User: The starting design is an antibody Fv against the protein component of bacterial ribonuclease P.

Starting design: VH: EVQLVESGGGLVQPGGSLRLSCAASGFTFGDFLMNWVRQAPGKGLEWVGEIGMSILGGTTHYAESVKGRFTISRDDSKNSLYLQMNSLKTEDTAVYYCARDRWRGIDFDDKEGGLDPWGQGTTVTVSS VL: DIVMTQTPLSLSVTPGQPASISCKSSQSLLERNGNTLLNWVLQKPGQSPQRLIYEVSNRASGVPDRFSGSGSGTDFTLKISRVEAEDVGVYYCMQSRNGGTFGQGTKLEIK

Target: MKETLGPQERIRRTQEFGFLYKNGIRFRGRYFTLVYLENKLPFSRLGVVASRKVGRAVARNRAKRRMRDLFRRNKACLPFYADVVAIARKEAAEVPMAELREDFLGGLRSLRKERRTR

The two are predicted to dock like this:
């Protein structure tokens, strides 16, 4: 099972972030928000966002790295291929990884729920 | 204290231009979608347009009545929102408010939503 | 464009009596994520607008519990269980699902 996140699996252009933010389905977790749309690619993609509210660059980069790690380890659980933007909340860099993981898995379960109701 | 303060209003002739400013304080300005709303004398509230967060592309949308004439911009380093108004018409006469969009912020709180805060407004009068 | 229609456009209420304001949208305000982007805004005489209720039924901080919002889809209601003198002003419903649109406003006065 692939647990990598290659360049083509990353969303990096701000215009794509803006599109997803406006048009995507939101899941608000304790430590992040997911915004997602099903895509037509043979894989899911992830963009990560950490604003200045998260902290200085070190904290923002840590939050982004943690969310990328959680995505690549859990993307196989998605019921469809999606473009996902993970938006870090203030605490995302510092909470224990187990808490962040549980919150992230809650977000993935939300995507399964949305699929079934469509 | 979370606050928005508009400025730049005044008297201008039809066809003229004005630039309004909205200064923000007490919150992380760059994390929120921002709106301009106006109110003509004796009339109700009218949405003018919005601008998204720069980190998410800064996308603007406008009411049809102002599209092509008005431009919304932001400068997150100055915590400032702007409305450039060109080709002004007498029907653009109004009090102009800026407002923060709570539920379309980058990190909205489940307990919070709607437009909050609003500024005190700045008056634009377009008259010959 | 989503059109917001308020009724009535004017209310005159004896203090202590209830008031009810209807708002109808031309399209559903339900987002795919389950949120319904309908808020109520109050503008008191001589003041800027202020948030009253967001996402149909959530009272903004500092709003008394005599205010309540309800509804779904395209039909929404704001209720004031006991109108007080400080409640005078113009009440607007607003959608935020696609751009923004306000209703015409409902002016509340005290008899």
């Amino acid at each position: 099972m692939k647990e990598t996140l290659g360049p083509q699996e990353r969303i990096r252009r701000t215009q794509e972030f803006g599109f997803l933010y406006k048009n995507g389905i939101r899941f608000r977790g304790r430590y992040f928000t997911l915004v997602y749309l099903e895509n037509k690619l043979p894989f899911s993609r992830l963009g990560v966002v950490a604003s200045r509210k998260v902290g200085r660059a070190v904290a923002r980069n840590r939050a982004k790295r943690r969310m990328r790690d959680l995505f690549r380890r859990n993307k196989a659980c998605l019921p469809f291929y999606a473009d996902v933007v993970a938006i870090a909340r203030k605490e995302a860099a510092e909470v224990p990884m187990a808490e962040l993981r549980e919150d992230f898995l809650g977000g993935l379960r939300s995507l399964r729920k949305e699929r079934r109701t469509r | 204290e979370v606050q928005l303060v508009e400025s730049g209003g005044g008297l201008v002739q039809p066809g003229g231009s004005l630039r309004l400013s909205c200064a923000a304080s007490g919150f992380t300005f760059g994390d929120f979608l921002m709106n301009w709303v106006r109110q003509a004398p004796g009339k109700g509230l009218e949405w003018v347009g919005e601008i998204g967060m720069s980190i998410l592309g800064g996308t603007t949308h406008y009411a049809e009545s102002v599209k092509g004439r008005f431009t919304i911009s932001r400068d997150d380093s100055k915590n400032s929102l702007y409305l450039q108004m060109n080709s002004l018409k007498t029907e653009d006469t109004a009090v102009y408010y800026c407002a923060r969009d709570r539920w379309r912020g980058i990190d909205f709180d489940d307990k919070e939503g709607g437009l909050d805060p609003w500024g005190q407004g700045t008056t634009v009068t377009v008259s010959s | 464009d989503i059109v917001m229609t308020q009724t009535p456009l004017s209310l005159s209420v004896t203090p202590g009596q209830p008031a009810s304001i209807s708002c109808k949208s031309s399209q559903s305000l339900l987002e795919r994520n389950g949120n319904t982007l309908l808020n109520w805004v109050l503008q008191k005489p001589g003041q800027s607008p202020q948030r009253l209720i967001y996402e149909v039924s959530n009272r903004a901080s500092g709003v008394p519990d005599r205010f309540s919002g309800s509804g779904s889809g395209t039909d929404f209601t704001l209720k004031i269980s006991r109108v007080e003198a400080e409640d005078v002003g113009v009440y607007y419903c607003m959608q935020s699902r696609n751009g923004g649109t306000f209703g015409q406003g409902t002016k509340l006065e005290i008899k």

How does it sit on the target?

Model: Every structure and binding effect described here is computed, not measured. Numbering runs sequentially along each chain rather than by an antibody scheme.

The heavy chain makes most of the contact. In CDR-H2, heavy M53, I55 and L56 cover a hydrophobic patch formed by target F17, Y21 and V49. CDR-H3 forms backbone hydrogen bonds to target Y21 in a helix and R28 in a strand. Acidic heavy D31, D107 and D109 meet a basic surface that includes target R28, K53 and R89, while light R32 rests against target N23.

User: The first step is F to P at heavy position 108 in CDR-H3. The phenylalanine lies against target R26, and its backbone hydrogen-bonds to target R28. Would swapping the parent sequence for this variant improve our hit?

Model: No, a large setback is predicted. The variant has no reliable placement on the target. Proline removes both the aromatic ring and the backbone NH, and either loss could matter beside a target strand.

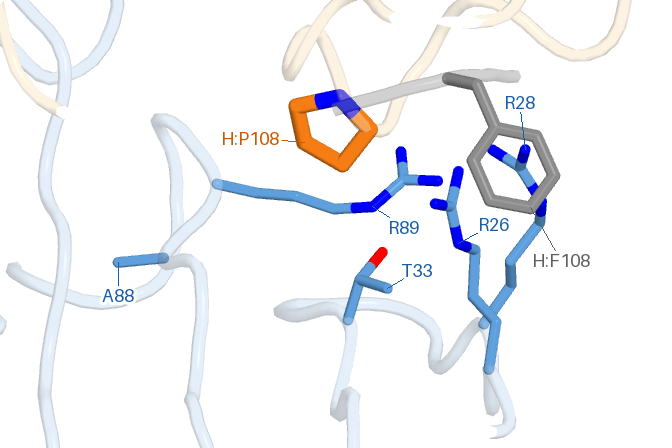
F to P at heavy position 108 near target R26 and R28, with the old side chain gray, the new one orange and target residues blue. The close-ups each come from a single predicted structure, whose polar contacts are dashed; the text counts only contacts that most of the models share.

User: Is F to L at heavy position 108, again replacing the ring against target R26, expected to increase affinity?

Model: No, a large decrease is expected, and the binding pose is again uncertain. Leucine keeps the backbone NH and is hydrophobic, so the two substitutions together suggest that the flat aromatic ring itself matters.

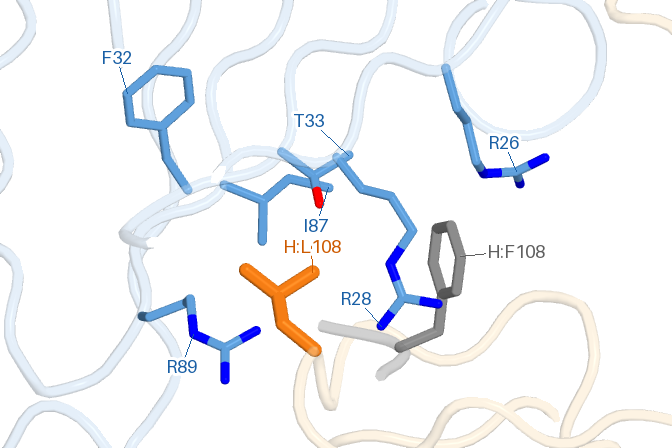
F to L at heavy position 108, with target R26, R28 and R89.

User: Heavy I55 in CDR-H2 touches target V49. Would I to Q at position 55 bind better or worse than the parent sequence?

Model: Far worse, by prediction. No dependable complex emerges to show new contacts, but a polar amide is probably a poor partner for valine's hydrocarbon side chain.

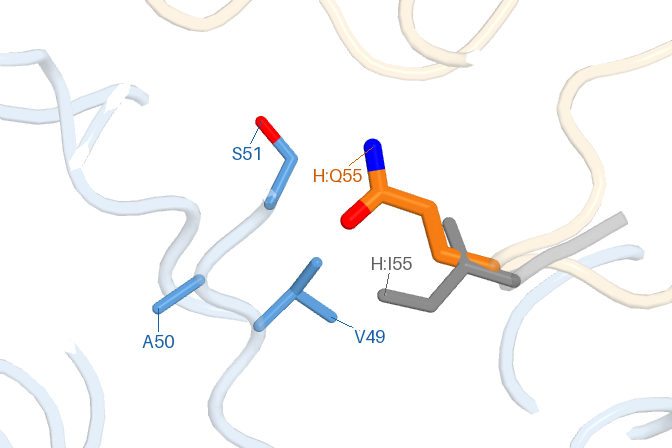
I to Q at heavy position 55, overlaid on the parent's pose beside target V49, A50 and S51.

User: Light E31 in CDR-L1 has no stable contact with the target. Would E to H at position 31 give us a better hit?

Model: Yes, a predicted improvement, and this becomes the parent sequence. Light H31 hydrogen-bonds to the backbone of target K22, plausibly because histidine can donate a hydrogen bond where glutamate cannot.

The surroundings shift too. Light N33 bonds to the backbone of target R26, and light R32 reaches target L37. Heavy I106 leaves target V49 and gains a backbone hydrogen bond to target T33, while heavy R104 loses its backbone bond to target Y21.

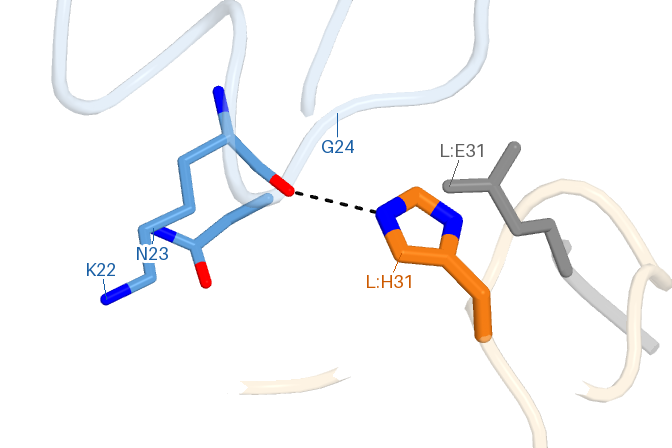
E to H at light position 31, with target K22, N23 and G24.

User: In this parent, heavy D107 in CDR-H3 forms salt bridges with target R28 and R89 and lies against the latter. Should D to G at position 107 raise affinity?

Model: No, a steep drop is expected, with no clear docking position. Glycine takes away the charge that pairs with those arginines, and it may also loosen the loop.

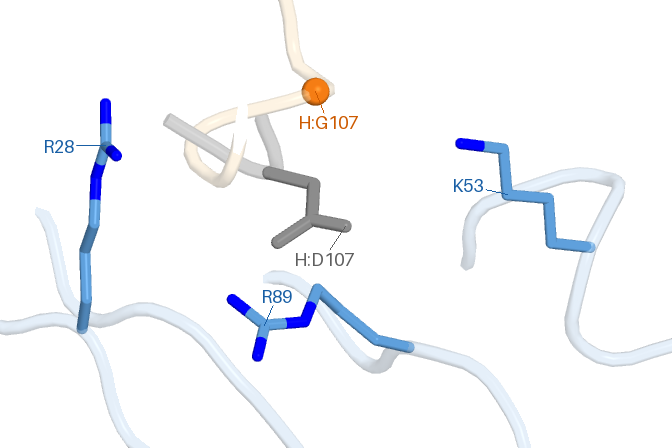
D to G at heavy position 107, with target R28, K53 and R89.

User: Back at the contact with target V49, would I to L at heavy position 55 bind better or worse?

Model: Neither; predicted binding is about the same, so isoleucine stays. Heavy L55 touches target V49 and also A50. Set beside the glutamine result, this suggests that hydrophobic character matters more here than exact branching.

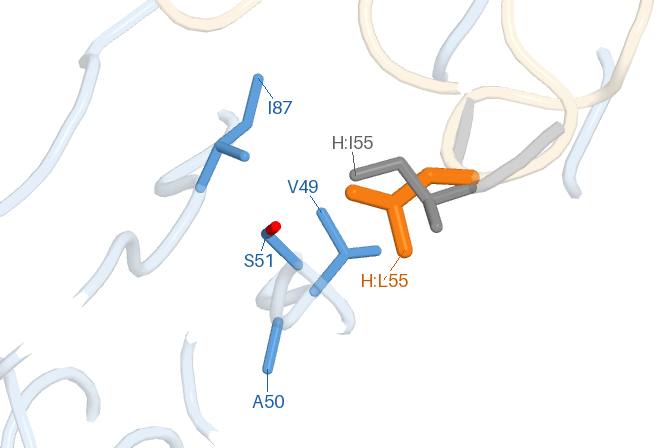
I to L at heavy position 55, with target V49, A50, S51 and I87.

User: Would D to P at heavy position 107, replacing the partner of target R28 and R89, improve on the parent sequence?

Model: No, it is a major setback in the prediction, and the variant cannot be placed with confidence. Flexible glycine and rigid proline fare alike, which points to the missing carboxylate as the likely shared cause.

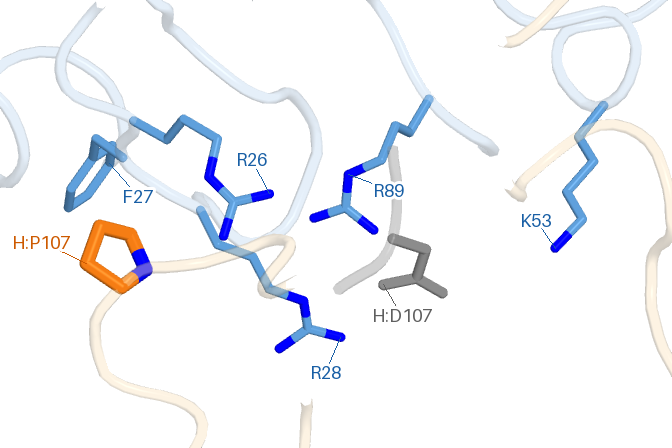
D to P at heavy position 107, overlaid on the parent's pose near target R28, K53 and R89.

User: Next door, heavy I106 nestles against target I87 and R89, with its backbone bonded to target T33. Is I to V at position 106 expected to increase affinity?

Model: No, a large decrease is expected, and no trustworthy pose remains. Valine is only one carbon smaller, so the packing may depend on isoleucine's full reach, though the contacts alone do not explain so big an effect.

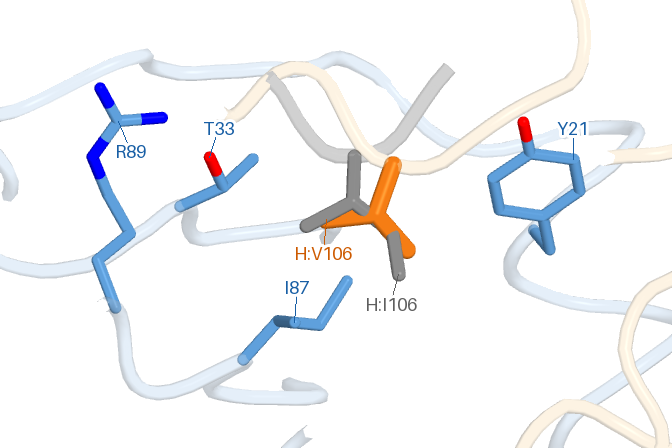
I to V at heavy position 106, with target Y21, T33, I87 and R89.

User: Light G34 in CDR-L1 makes no lasting target contact. Would G to L at position 34 bind better or worse than the parent sequence?

Model: Much worse, as modelled, with the complex left uncertain. No lost contact accounts for this. Glycine may permit a backbone turn or a tight fit that positions the neighbouring light residues against the target.

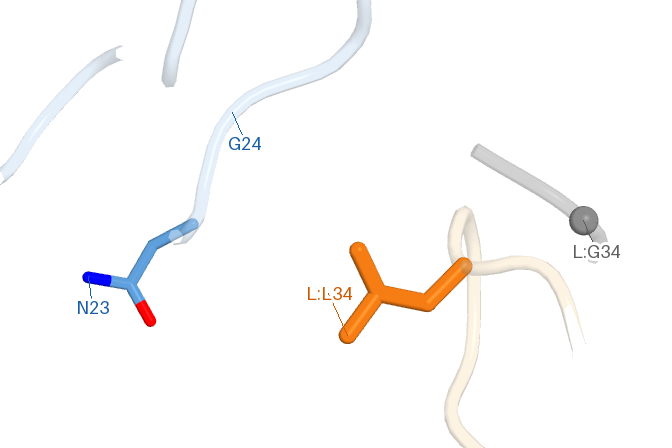
G to L at light position 34, overlaid on the parent's pose beside target N23 and G24.

User: Light H31 hydrogen-bonds to the backbone of target K22. Would taking H to L at position 31 improve our hit?

Model: No, the computed result is a severe setback, without a well-defined binding mode. Leucine's side chain cannot donate a hydrogen bond, and neither could the original glutamate, which supports the idea that histidine serves as a donor.

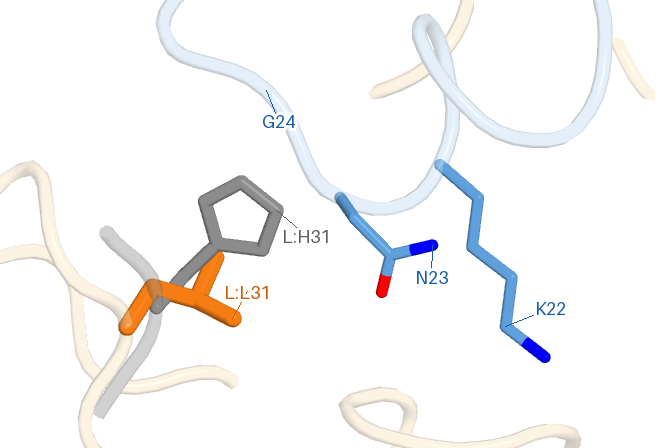
H to L at light position 31, overlaid on the parent's pose with target K22, N23 and G24.

User: Heavy W103 in CDR-H3 leans on target R26 and makes a backbone hydrogen bond to it. Is W to F at position 103 likely to raise affinity?

Model: No, a sharp decrease is predicted. Heavy F103 still touches target R26, but the hydrogen bond is gone. Heavy D107 also stops packing against target R89, although heavy R104 regains its backbone bond to target Y21. The larger indole ring may hold the loop in a shape that phenylalanine cannot support.

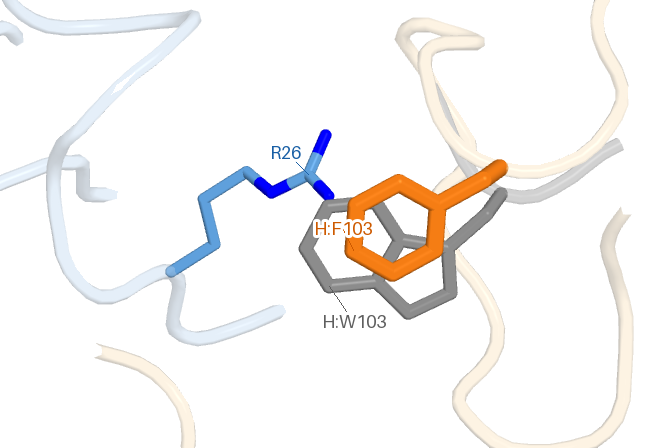
W to F at heavy position 103, with target R26.

User: Heavy G30 in CDR-H1 has no consistent contact with the target. Would G to D at position 30 bind better or worse?

Model: Better, according to the prediction, and the substitution joins light H31 in the parent sequence. Heavy D30 forms a salt bridge with target R52. It probably helps by extending the charge pairing beside it, where heavy D31 meets target K53.

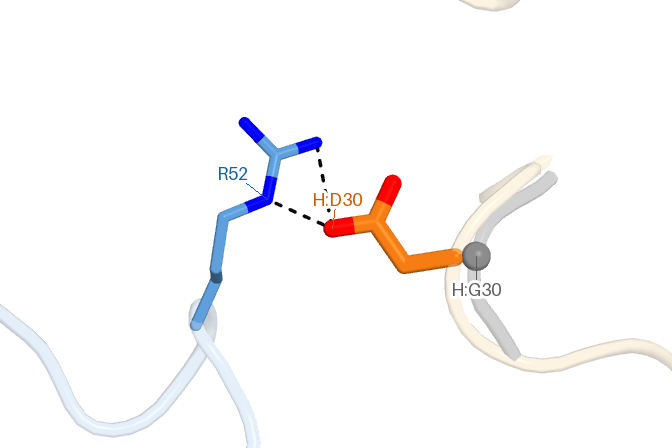
G to D at heavy position 30, with target R52.

User: Would D to Q at heavy position 31, the residue salt-bridged to target K53, improve on this parent?

Model: No, a setback is predicted, so aspartate stays. Heavy Q31 hydrogen-bonds to target S51 and rests against K53, but these neutral contacts apparently do not make up for the salt bridge.

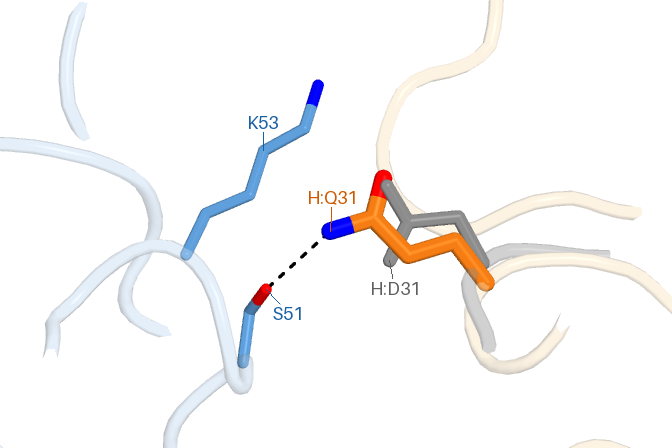
D to Q at heavy position 31, with target S51 and K53.

User: Heavy R104 in CDR-H3 sits against target Y21. Is R to W at position 104 expected to increase affinity?

Model: Yes, an increase is expected, and this step is carried forward. Heavy W104 covers target Y21 and K22. That lysine gains a salt bridge with heavy E50 and loses a hydrogen bond with light N98, while light N33 now packs against target R26. The likely benefit is a broad ring against the helix together with less positive charge near the lysine, though this substitution cannot separate the two.

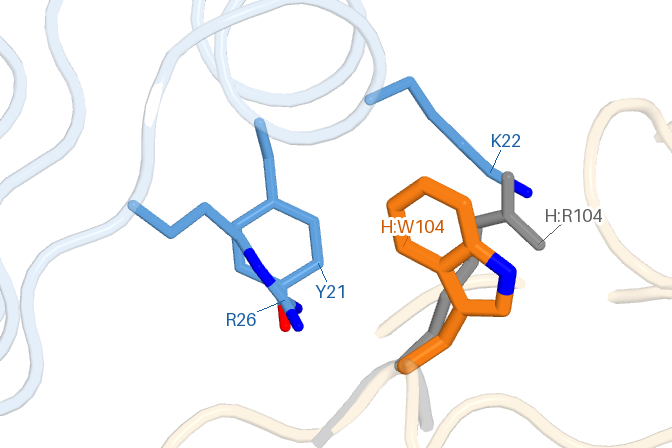
R to W at heavy position 104, with target Y21, K22 and R26.

User: Light R32 in CDR-L1 now touches target I25 and hydrogen-bonds to the backbone of target N23. Would R to W at position 32 bind better or worse than the parent sequence?

Model: Worse, by prediction, so arginine stays. Light W32 keeps the hydrogen bond but lies against target N23 and R118 instead of I25. The rigid ring may fit this spot less well than arginine's flexible chain, and contact with the target's terminal residue may offer little in return.

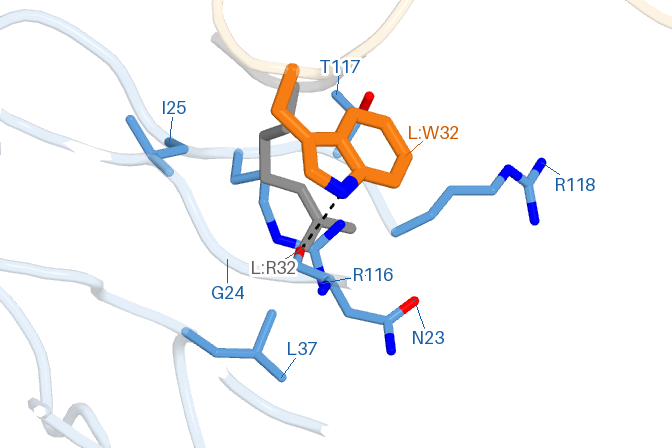
R to W at light position 32, with target N23, I25 and R118.

User: Which design is best overall?

Model: The one combining E to H at light position 31, G to D at heavy position 30 and R to W at heavy position 104. It is predicted to bind far better than the starting design, and its interface is modelled with confidence.

Final design: VH: EVQLVESGGGLVQPGGSLRLSCAASGFTFDDFLMNWVRQAPGKGLEWVGEIGMSILGGTTHYAESVKGRFTISRDDSKNSLYLQMNSLKTEDTAVYYCARDRWWGIDFDDKEGGLDPWGQGTTVTVSS VL: DIVMTQTPLSLSVTPGQPASISCKSSQSLLHRNGNTLLNWVLQKPGQSPQRLIYEVSNRASGVPDRFSGSGSGTDFTLKISRVEAEDVGVYYCMQSRNGGTFGQGTKLEIK

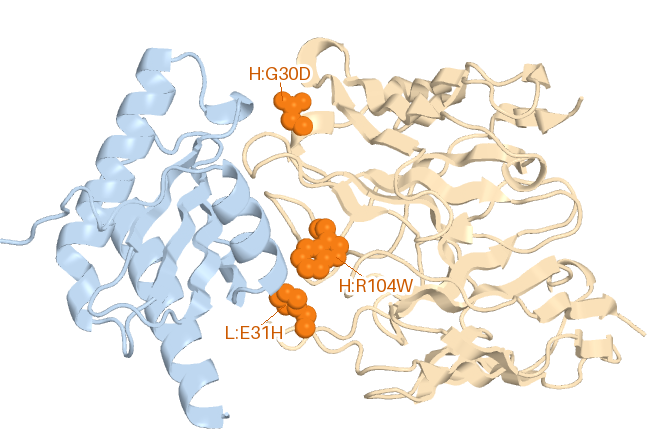
The whole final complex, with the target pale blue, the binder pale orange and the side chains that differ from the start as orange spheres.

User: What does this target want from a binder?

Model: The predictions favor acidic side chains facing its basic surface: heavy D30 at target R52, heavy D31 at target K53, and heavy D107 at target R28 and R89.

They also favor large aromatics in CDR-H3, with heavy W103 and F108 along the target strand from R26 to R28, and heavy W104 over target Y21 and K22. Aliphatic packing completes the core. Heavy position 106 prefers isoleucine against target I87 and R89, while heavy position 55 accepts isoleucine or leucine at target V49. Heavy M53 and L56 cover the patch around target F17 and Y21, though no substitution tests them.

On the light chain, the favored arrangement has polar H31, R32 and N33 hydrogen-bonding to the target's backbone, with glycine at position 34.

The predictions argue against neutralizing heavy D31 or D107, shrinking heavy W103, I106 or F108, putting a polar amide at heavy position 55, or placing bulky hydrophobic residues at light positions 31, 32 and 34.